# Side-chain chemistry of a minibinder against a Fulvivirga CHRD domain-containing protein

A site built from loops, with acidic side chains beside nonpolar ones, poses a chemical problem: a binder must cover hydrophobic surface while leaving nearby carboxylates with water or polar partners. The CHRD domain-containing protein from Fulvivirga presented such a site to a 67-residue minibinder.

Target sequence, possibly one domain of the protein: MKNTLYAFLLMTSVIIASCSDDDQAENTLFTGREVTYNLLQGSDFPVYGTVTFKERKDLSLQAVVKLEGTEGDAVHPAHMHYGDISNPDAEMALPLNDLSAKTGESLTLITKLMDETPFGYDDMMTFGGSVKVHLAATGDGKSVVLAGGNIGEDTKASSISGRVKIAVCKSE

Starting binder sequence: QDFKPKYTDDDAENLKQVEQAIRYVERKVEKGKNAKSKEDKQEYEVHKAILRHFRRKRAELRARLAQ

The two are predicted to dock like this:
């Protein structure tokens, strides 16, 4: 269909131009509450992007990780951690679904953390934590953080430790 | 055993380290090309991604050294 490419471009433009998750909020799936956090480049791999949390009407929390600069057919593990992105000892709060290098995307539905603590949109907004995406779960890529960033309550206070650049707070 | 380059401000030394890393990762890619298990296929894809990355880095360093 010759309009398929134009429709994709229009969908992209409408999404950007609308800034209207309000229209998405009247969708049967979402309440309209959502927030996006930056995931900054974490290594000399040129990879960065965002994580977006959207509240669903069943009160589950949808986390969508979207990265630029991934390529190939590997999958990249993604995790939520307690505490600041600069803390190398930060405990894992929840494994997110693996990110496809091919699409640069991961989608996870969240109702609770690994410790079974309930976790919804309001909990996320006051969460003192971070998200990291690694090159691999094991082996040579395990120690490579592709991208990461703080989420939740104190995002503007985040700072860089040798894994993620925090200058993002100043680029606003 | 540590294949990751330790970059400095010395482009010639950095290029040497990147070339060593490429040789290591090329062996990993060759060993994994016939991977059967899901885990081994994933390791193969990861090593291919690392190899592409270092080959780009090699090209960048060669260009800087050629000026």
């Amino acid at each position: 269909m010759k309009n398929t490419l134009y429709a994709f471009l229009l969908m992209t433009s409408v999404i950007i131009a609308s800034c209207s998750d309000d229209d998405q909020a009247e969708n049967t799936l979402f309440t309209g509450r959502e927030v996006t956090y930056n995931l900054l480049q974490g290594s000399d791999f040129p990879v960065y992007g965002t994580v977006t949390f959207k509240e669903r009407k069943d009160l589950s929390l949808q986390a969508v990780v979207k990265l630029e600069g991934t390529e190939g057919d590997a999958v990249h593990p993604a995790h939520m951690h307690y505490g600041d992105i600069s803390n190398p000892d930060a405990e894992m709060a929840l494994p997110l679904n693996d990110l496809s290098a091919k699409t640069g995307e991961s989608l996870t539905l969240i109702t609770k953390l690994m410790d079974e603590t309930p976790f919804g949109y309001d909990d996320m907004m006051t969460f003192g934590g971070s998200v990291k995406v690694h090159l691999a779960a094991t082996g040579d890529g395990k120690s490579v953080v592709l991208a990461g960033g703080n989420i939740g309550e104190d995002t503007k206070a985040s700072s860089i430790s040798g894994r993620v650049k925090i200058a993002v707070c100043k680029s606003e | 055993q540590d294949f990751k380059p330790k970059y400095t401000d010395d482009d010639a030394e950095n290029l040497k380290q990147v070339e060593q890393a490429i040789r290591y990762v090329e062996r990993k890619v060759e060993k994994g090309k016939n991977a059967k298990s899901k885990e081994d296929k994933q390791e193969y894809e990861v090593h291919k991604a690392i190899l592409r990355h270092f080959r780009r880095k090699r090209a960048e360093l060669r260009a800087r050294l050629a000026q």

All structures and outcomes described here were computed predictions, and none was measured in a laboratory.

The starting binder faced the target mainly through helix 2, with support from helix 1 and the N-terminal loop. Each step mutated the template, meaning the best design up to that point, and was compared with it. Target residues are marked as such; all others belong to the binder.

## Step 1

Introducing Q to N at position 42 and A to V at position 49 gave an improvement in predicted binding. In helix 2, the shorter amide kept the hydrogen bond to the backbone of target V75 but gave up packing against target A74 and V75. Whereas A49 had only grazed target F45, valine rested against target E71. Either a better-fitting amide or added nonpolar bulk could have helped. Both mutations were carried into the new template.

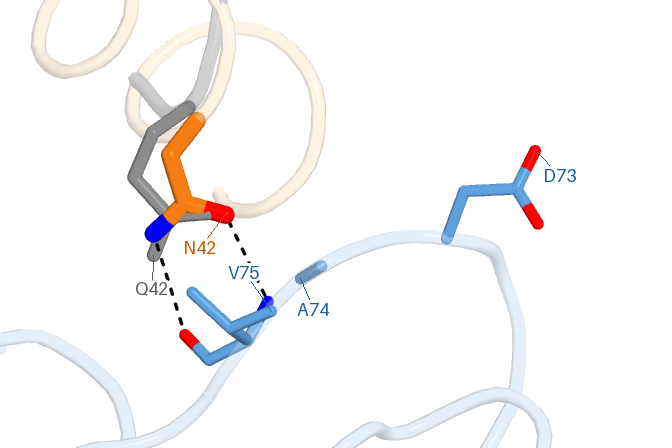
Q to N at position 42, with the old side chain in gray, the new one in orange, and target D73, A74 and V75 in blue. Here and below, any dashes link polar atoms that lie close in one sampled model; the text counts only contacts that most of the models share.

## Step 2

The mutant with D to N at position 2 and H to G at position 53 was classified by prediction as strongly affinity-reducing. Loop position 2 had no lasting contact in either form. In helix 2, H53 had hydrogen-bonded to target D44 and lain against target D44 and F45; glycine did neither, and the binder shifted on the target. Loss of the ring was the likelier cause, perhaps compounded by glycine's tendency to loosen helices.

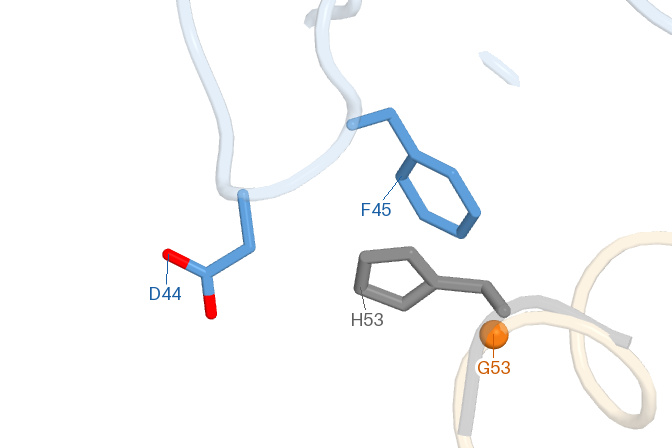
H to G at position 53, beside target D44 and F45.

## Step 3

With N to I at position 42 and H to N at position 53, the modelled association seemed to deteriorate sharply. Isoleucine, having no side-chain donor, lost the hydrogen bond to target V75. N53 still lay against target D44 and F45 but no longer bonded to the aspartate. E45 also disengaged from target D73 and A74. New contacts from K4 to the target S143 backbone and from Y7 to target D44 apparently could not compensate.

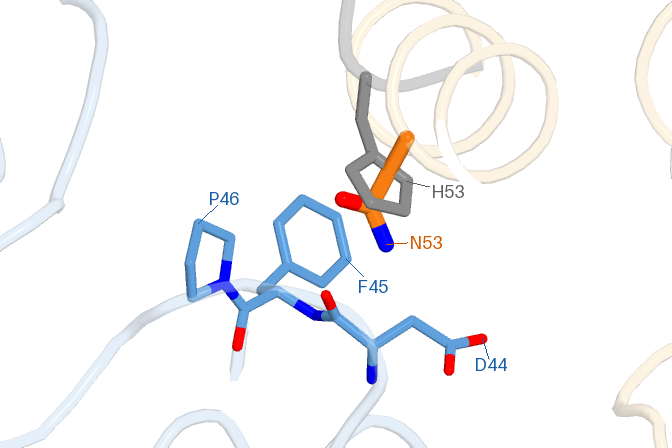
H to N at position 53, beside target D44, F45 and P46.

## Step 4

The mutant with V to N at position 46 and K to G at position 57 was expected to bind far less avidly than the template. In helix 2, V46 had covered target L135 and A136; asparagine kept only the leucine, adding a hydrogen bond to its backbone. Glycine removed the K57 salt bridge to target D44, and H53 lost its bond to that aspartate too. Both polarity at a nonpolar patch and poorer pairing of the carboxylate were plausible costs.

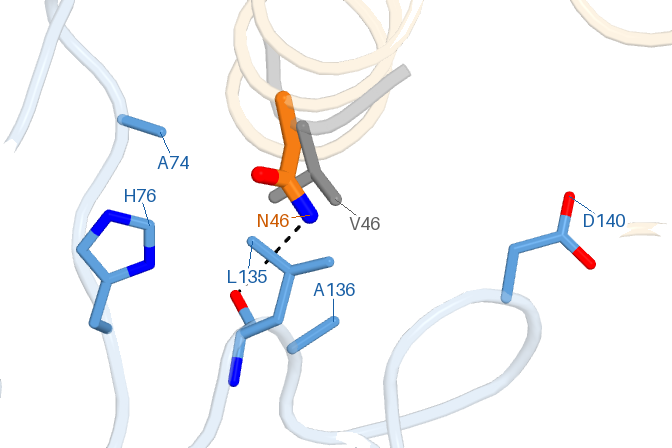
V to N at position 46, with target A74, L135, A136 and D140.

## Step 5

For the variant with F to D at position 3 and H to I at position 47, predicted affinity decreased. Loop residue F3 had leaned on target D140, and H47 in helix 2 had hydrogen-bonded to it. Neither replacement held a contact, and the binder moved, with K28 forming a salt bridge to target D140 as Y24 stopped packing there. An acid and an aliphatic side chain were probably poor partners for this carboxylate.

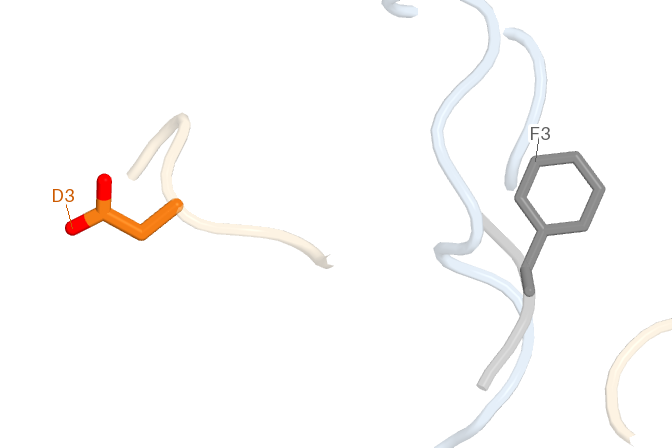
F to D at position 3, with the old binder overlaid on the new pose and no target residue near enough to draw.

## Step 6

Introducing E to T at position 45 and V to I at position 49 gave a steep decline in predicted binding. In helix 2, E45 had touched target D73 and A74 despite sharing the aspartate's charge; threonine reached only the alanine. I49 retained target E71 and added target F45. These contacts did not readily explain so large a loss, although threonine's low helix propensity may have contributed.

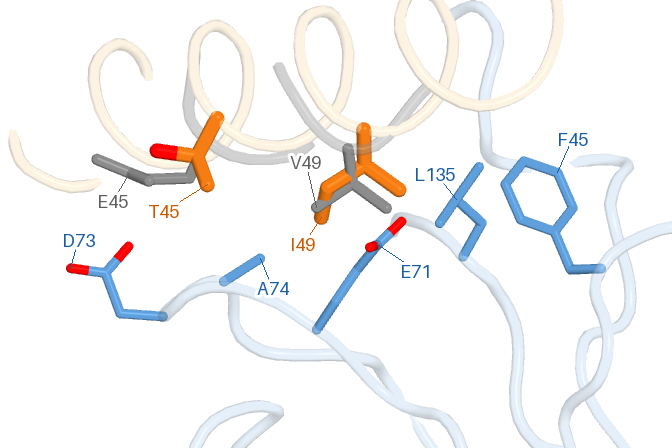
V to I at position 49 and E to T at position 45, with target F45, E71, D73, A74 and L135.

## Step 7

The mutant with Y to L at position 24 and E to D at position 43 was classified as affinity-neutral in the prediction. Y24, in helix 1, had hydrogen-bonded to and rested on target D140, whereas leucine held no contact. Position 43, in helix 2, stayed clear of the target. H47 also lost its bond to target D140, suggesting that both bonds were dispensable, or were offset by new packing of K4 against target V144. Neither mutation was kept.

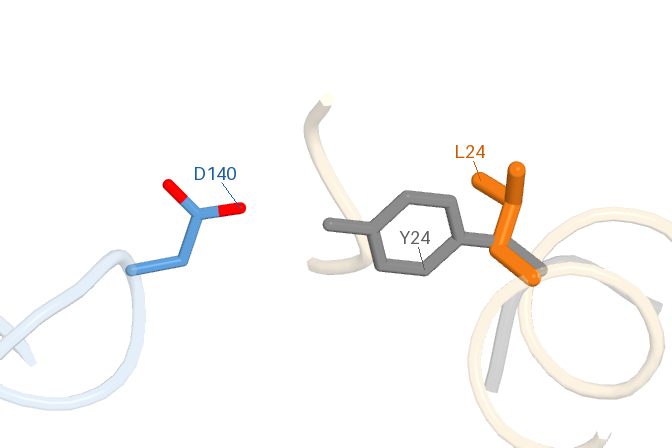
Y to L at position 24, beside target D140.

## Step 8

With E to D at position 43 and V to A at position 46, the computed association seemed to deteriorate. D43 only brushed target T138 and G139, while alanine reduced valine's packing on target L135 and A136 to glancing contact. Because D43 had been tolerated in step 7, the loss of nonpolar bulk at position 46 was the more likely cause.

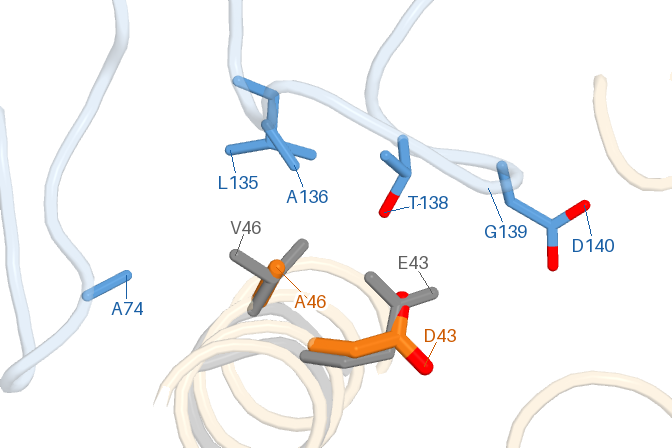
V to A at position 46 and E to D at position 43, with target A74, L135, A136, T138 and G139.

## Step 9

The mutant with E to K at position 39 and N to T at position 42 was predicted to bind much less avidly than the template. Lysine lost the marginal contact of E39 with target T138. Threonine scarcely reached target V75 and made no bond to its backbone. Like isoleucine in step 3, it branches close to the main chain and may have fitted poorly, but the charge reversal could also have mattered.

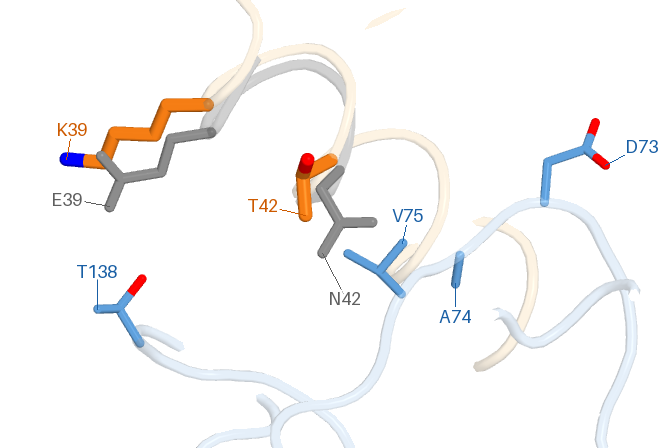
N to T at position 42 and E to K at position 39, with target D73, A74, V75 and T138.

## Step 10

For the variant with N to D at position 42 and E to K at position 43, predicted affinity was maintained. Aspartate lay against target V75 without the backbone hydrogen bond, K43 skimmed target T138, and F3 gained contact with target G141. Since aspartate closely resembles asparagine in outline, shape may have counted for more at position 42 than the bond itself. The template was unchanged.

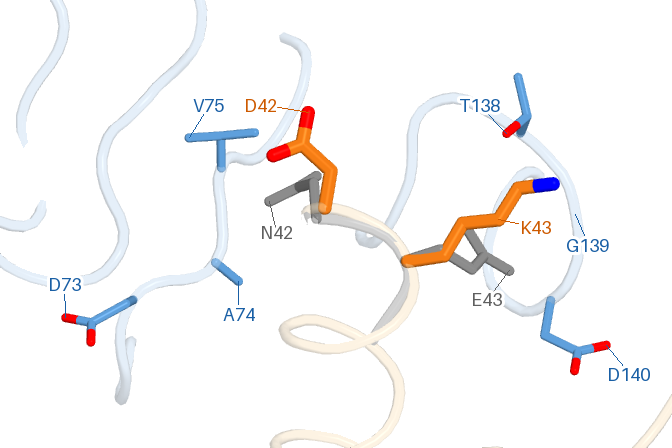
N to D at position 42 and E to K at position 43, with target D73, A74, V75, T138 and D140.

## Step 11

Introducing K to V at position 28 and N to R at position 42 brought a decline in modelled binding. In helix 1, valine lost the faint contact of K28 with target D140. Arginine traded the backbone bond to target V75 for packing and reached target D98 to form a salt bridge. That bridge may not have repaid the cost of ordering a long side chain, or of removing a positive charge near target D140.

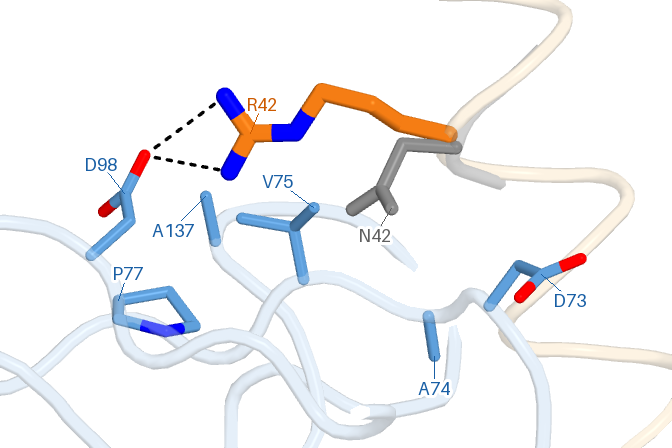
N to R at position 42, with target D73, A74, V75, P77 and D98.

## Step 12

The mutant with Y to K at position 24 and V to R at position 49 was computed to be affinity-reducing. K24 lost the tyrosine's hold on target D140, which paired with K28 instead. R49 lay against target F45 and E71 and formed a salt bridge with the latter. The contacts alone did not account for the decline; arginine may have been too large or polar for this position.

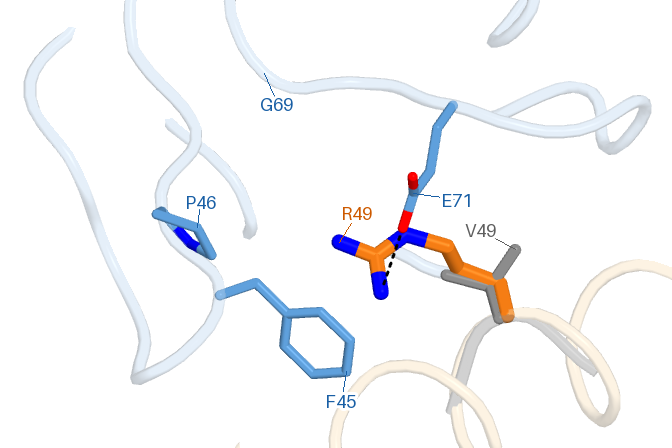
V to R at position 49, with target F45, P46, G69 and E71.

## Step 13

With I to F at position 50 and E to A at position 60, both in helix 2, the predicted association seemed to improve. I50 had contacted only target L135, whereas the phenyl ring spanned target F45, L135, D140, G141 and V144. Position 60 made no stable contact before or after. K4 gained a bond to the target D140 backbone, Y7 settled against target D44, and V49 left target E71. Fuller packing between the loops was the likeliest explanation, although F50 was not tested alone. Both mutations entered the template.

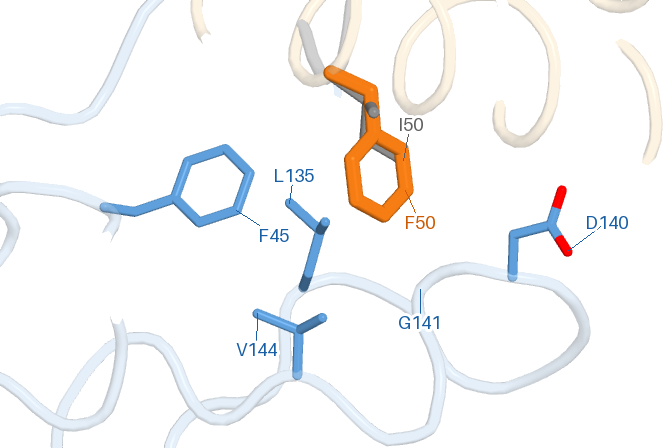
I to F at position 50, among target F45, L135, D140, G141 and V144.

## Step 14

The mutant with F to Y at position 3 and R to L at position 56 was expected to bind far less avidly than the template. Tyrosine stayed against target D140 and added a hydrogen bond to its backbone. Leucine, in helix 2, abolished the R56 salt bridge to target E71, and Y7 lost its packing on target D44. The missing ion pair probably outweighed any benefit from the new hydroxyl.

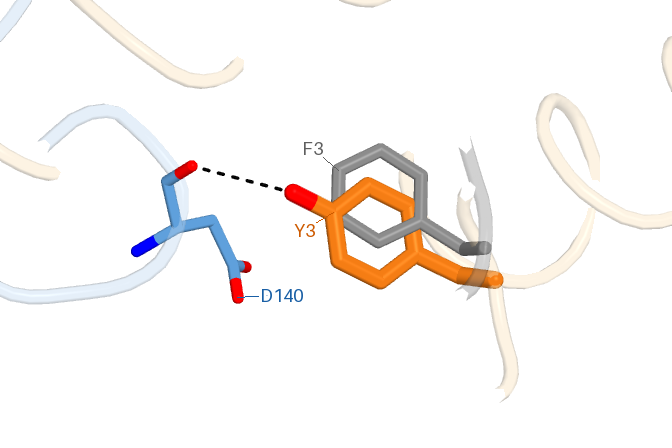
F to Y at position 3, beside target D140.

## Step 15

For the variant with K to L at position 4 and K to Q at position 57, computed affinity was essentially maintained. Loop residue K4 had bonded to the target D140 backbone and rested on target V144; leucine merely grazed target S143 and V144. Glutamine gave up the salt bridge to target D44. Both lysines thus appeared replaceable, suggesting that losing this bridge did not alone explain step 4. The template was retained.

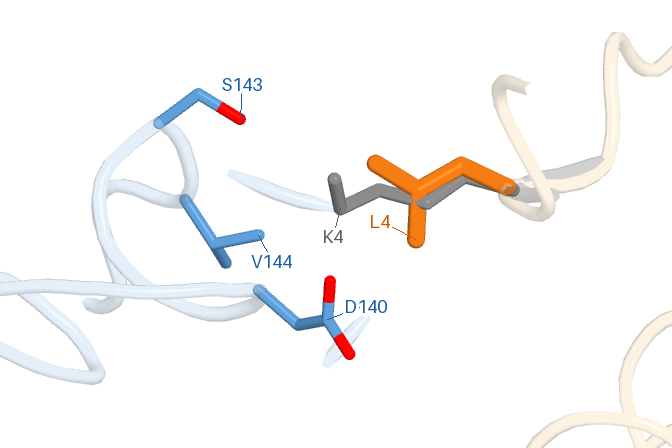
K to L at position 4, with target D140, S143 and V144.

## Step 16

Introducing Y to W at position 24 and E to R at position 45 produced a large decline in predicted binding. Tryptophan still lay against target D140 but lost the hydrogen bond. Arginine kept contact with target D73 and A74 yet formed no salt bridge. Around target D140, F3 withdrew, K28 formed an ion pair, and E43 brought a like charge close. Either this rearrangement or the loss of E45, also replaced in step 6, could have been responsible.

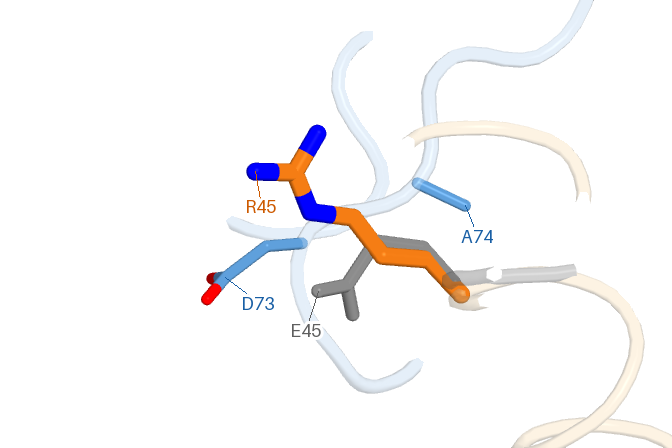
E to R at position 45, beside target D73 and A74.

## The final design

The best design came from step 13 and was predicted to bind far better than the start, with a confidently modelled interface. It carried Q to N at position 42, A to V at position 49, I to F at position 50 and E to A at position 60.

Final binder sequence: QDFKPKYTDDDAENLKQVEQAIRYVERKVEKGKNAKSKEDKNEYEVHKVFLRHFRRKRAALRARLAQ

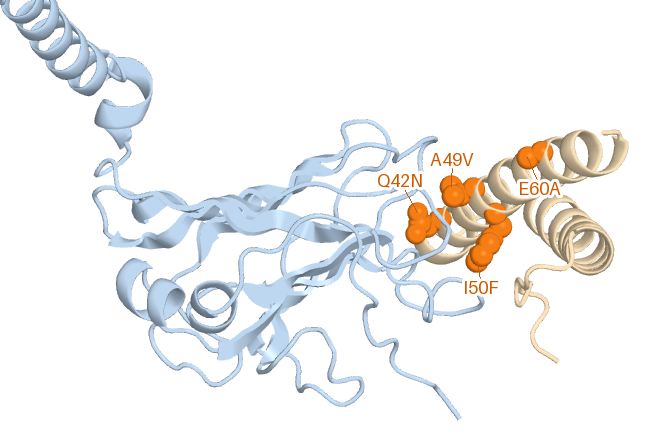
The whole final complex, with the target in pale blue, the binder in pale orange, and side chains that differ from the start as orange spheres.

## What the predictions favored

Because mutations came in pairs, preferences at single positions remained inferences. Helix 2 carried the interface, and the predictions favored a nonpolar center: aromatic F50 between the target loops, V46 against target L135 and A136, and compact V49, which finally rested on target F45 and L135.

Around this center they favored H53, which both covered target F45 and bonded to target D44, and R56, paired with target E71 alongside the unmutated R52. Position 42 suited a short side chain shaped like asparagine or aspartate. Outside the helix, an aromatic residue at position 3 appeared useful near target D140, while K4 and Y24 tolerated leucine.

The predictions argued against shrinking or polarizing position 46, enlarging position 49 beyond valine, placing β-branched residues or arginine at position 42, and removing H53 or R56. They also cautioned against designing by charge alone: both variants that replaced E45 fared much worse despite relieving its repulsion with target D73, and extra salt bridges repeatedly accompanied weaker predicted binding.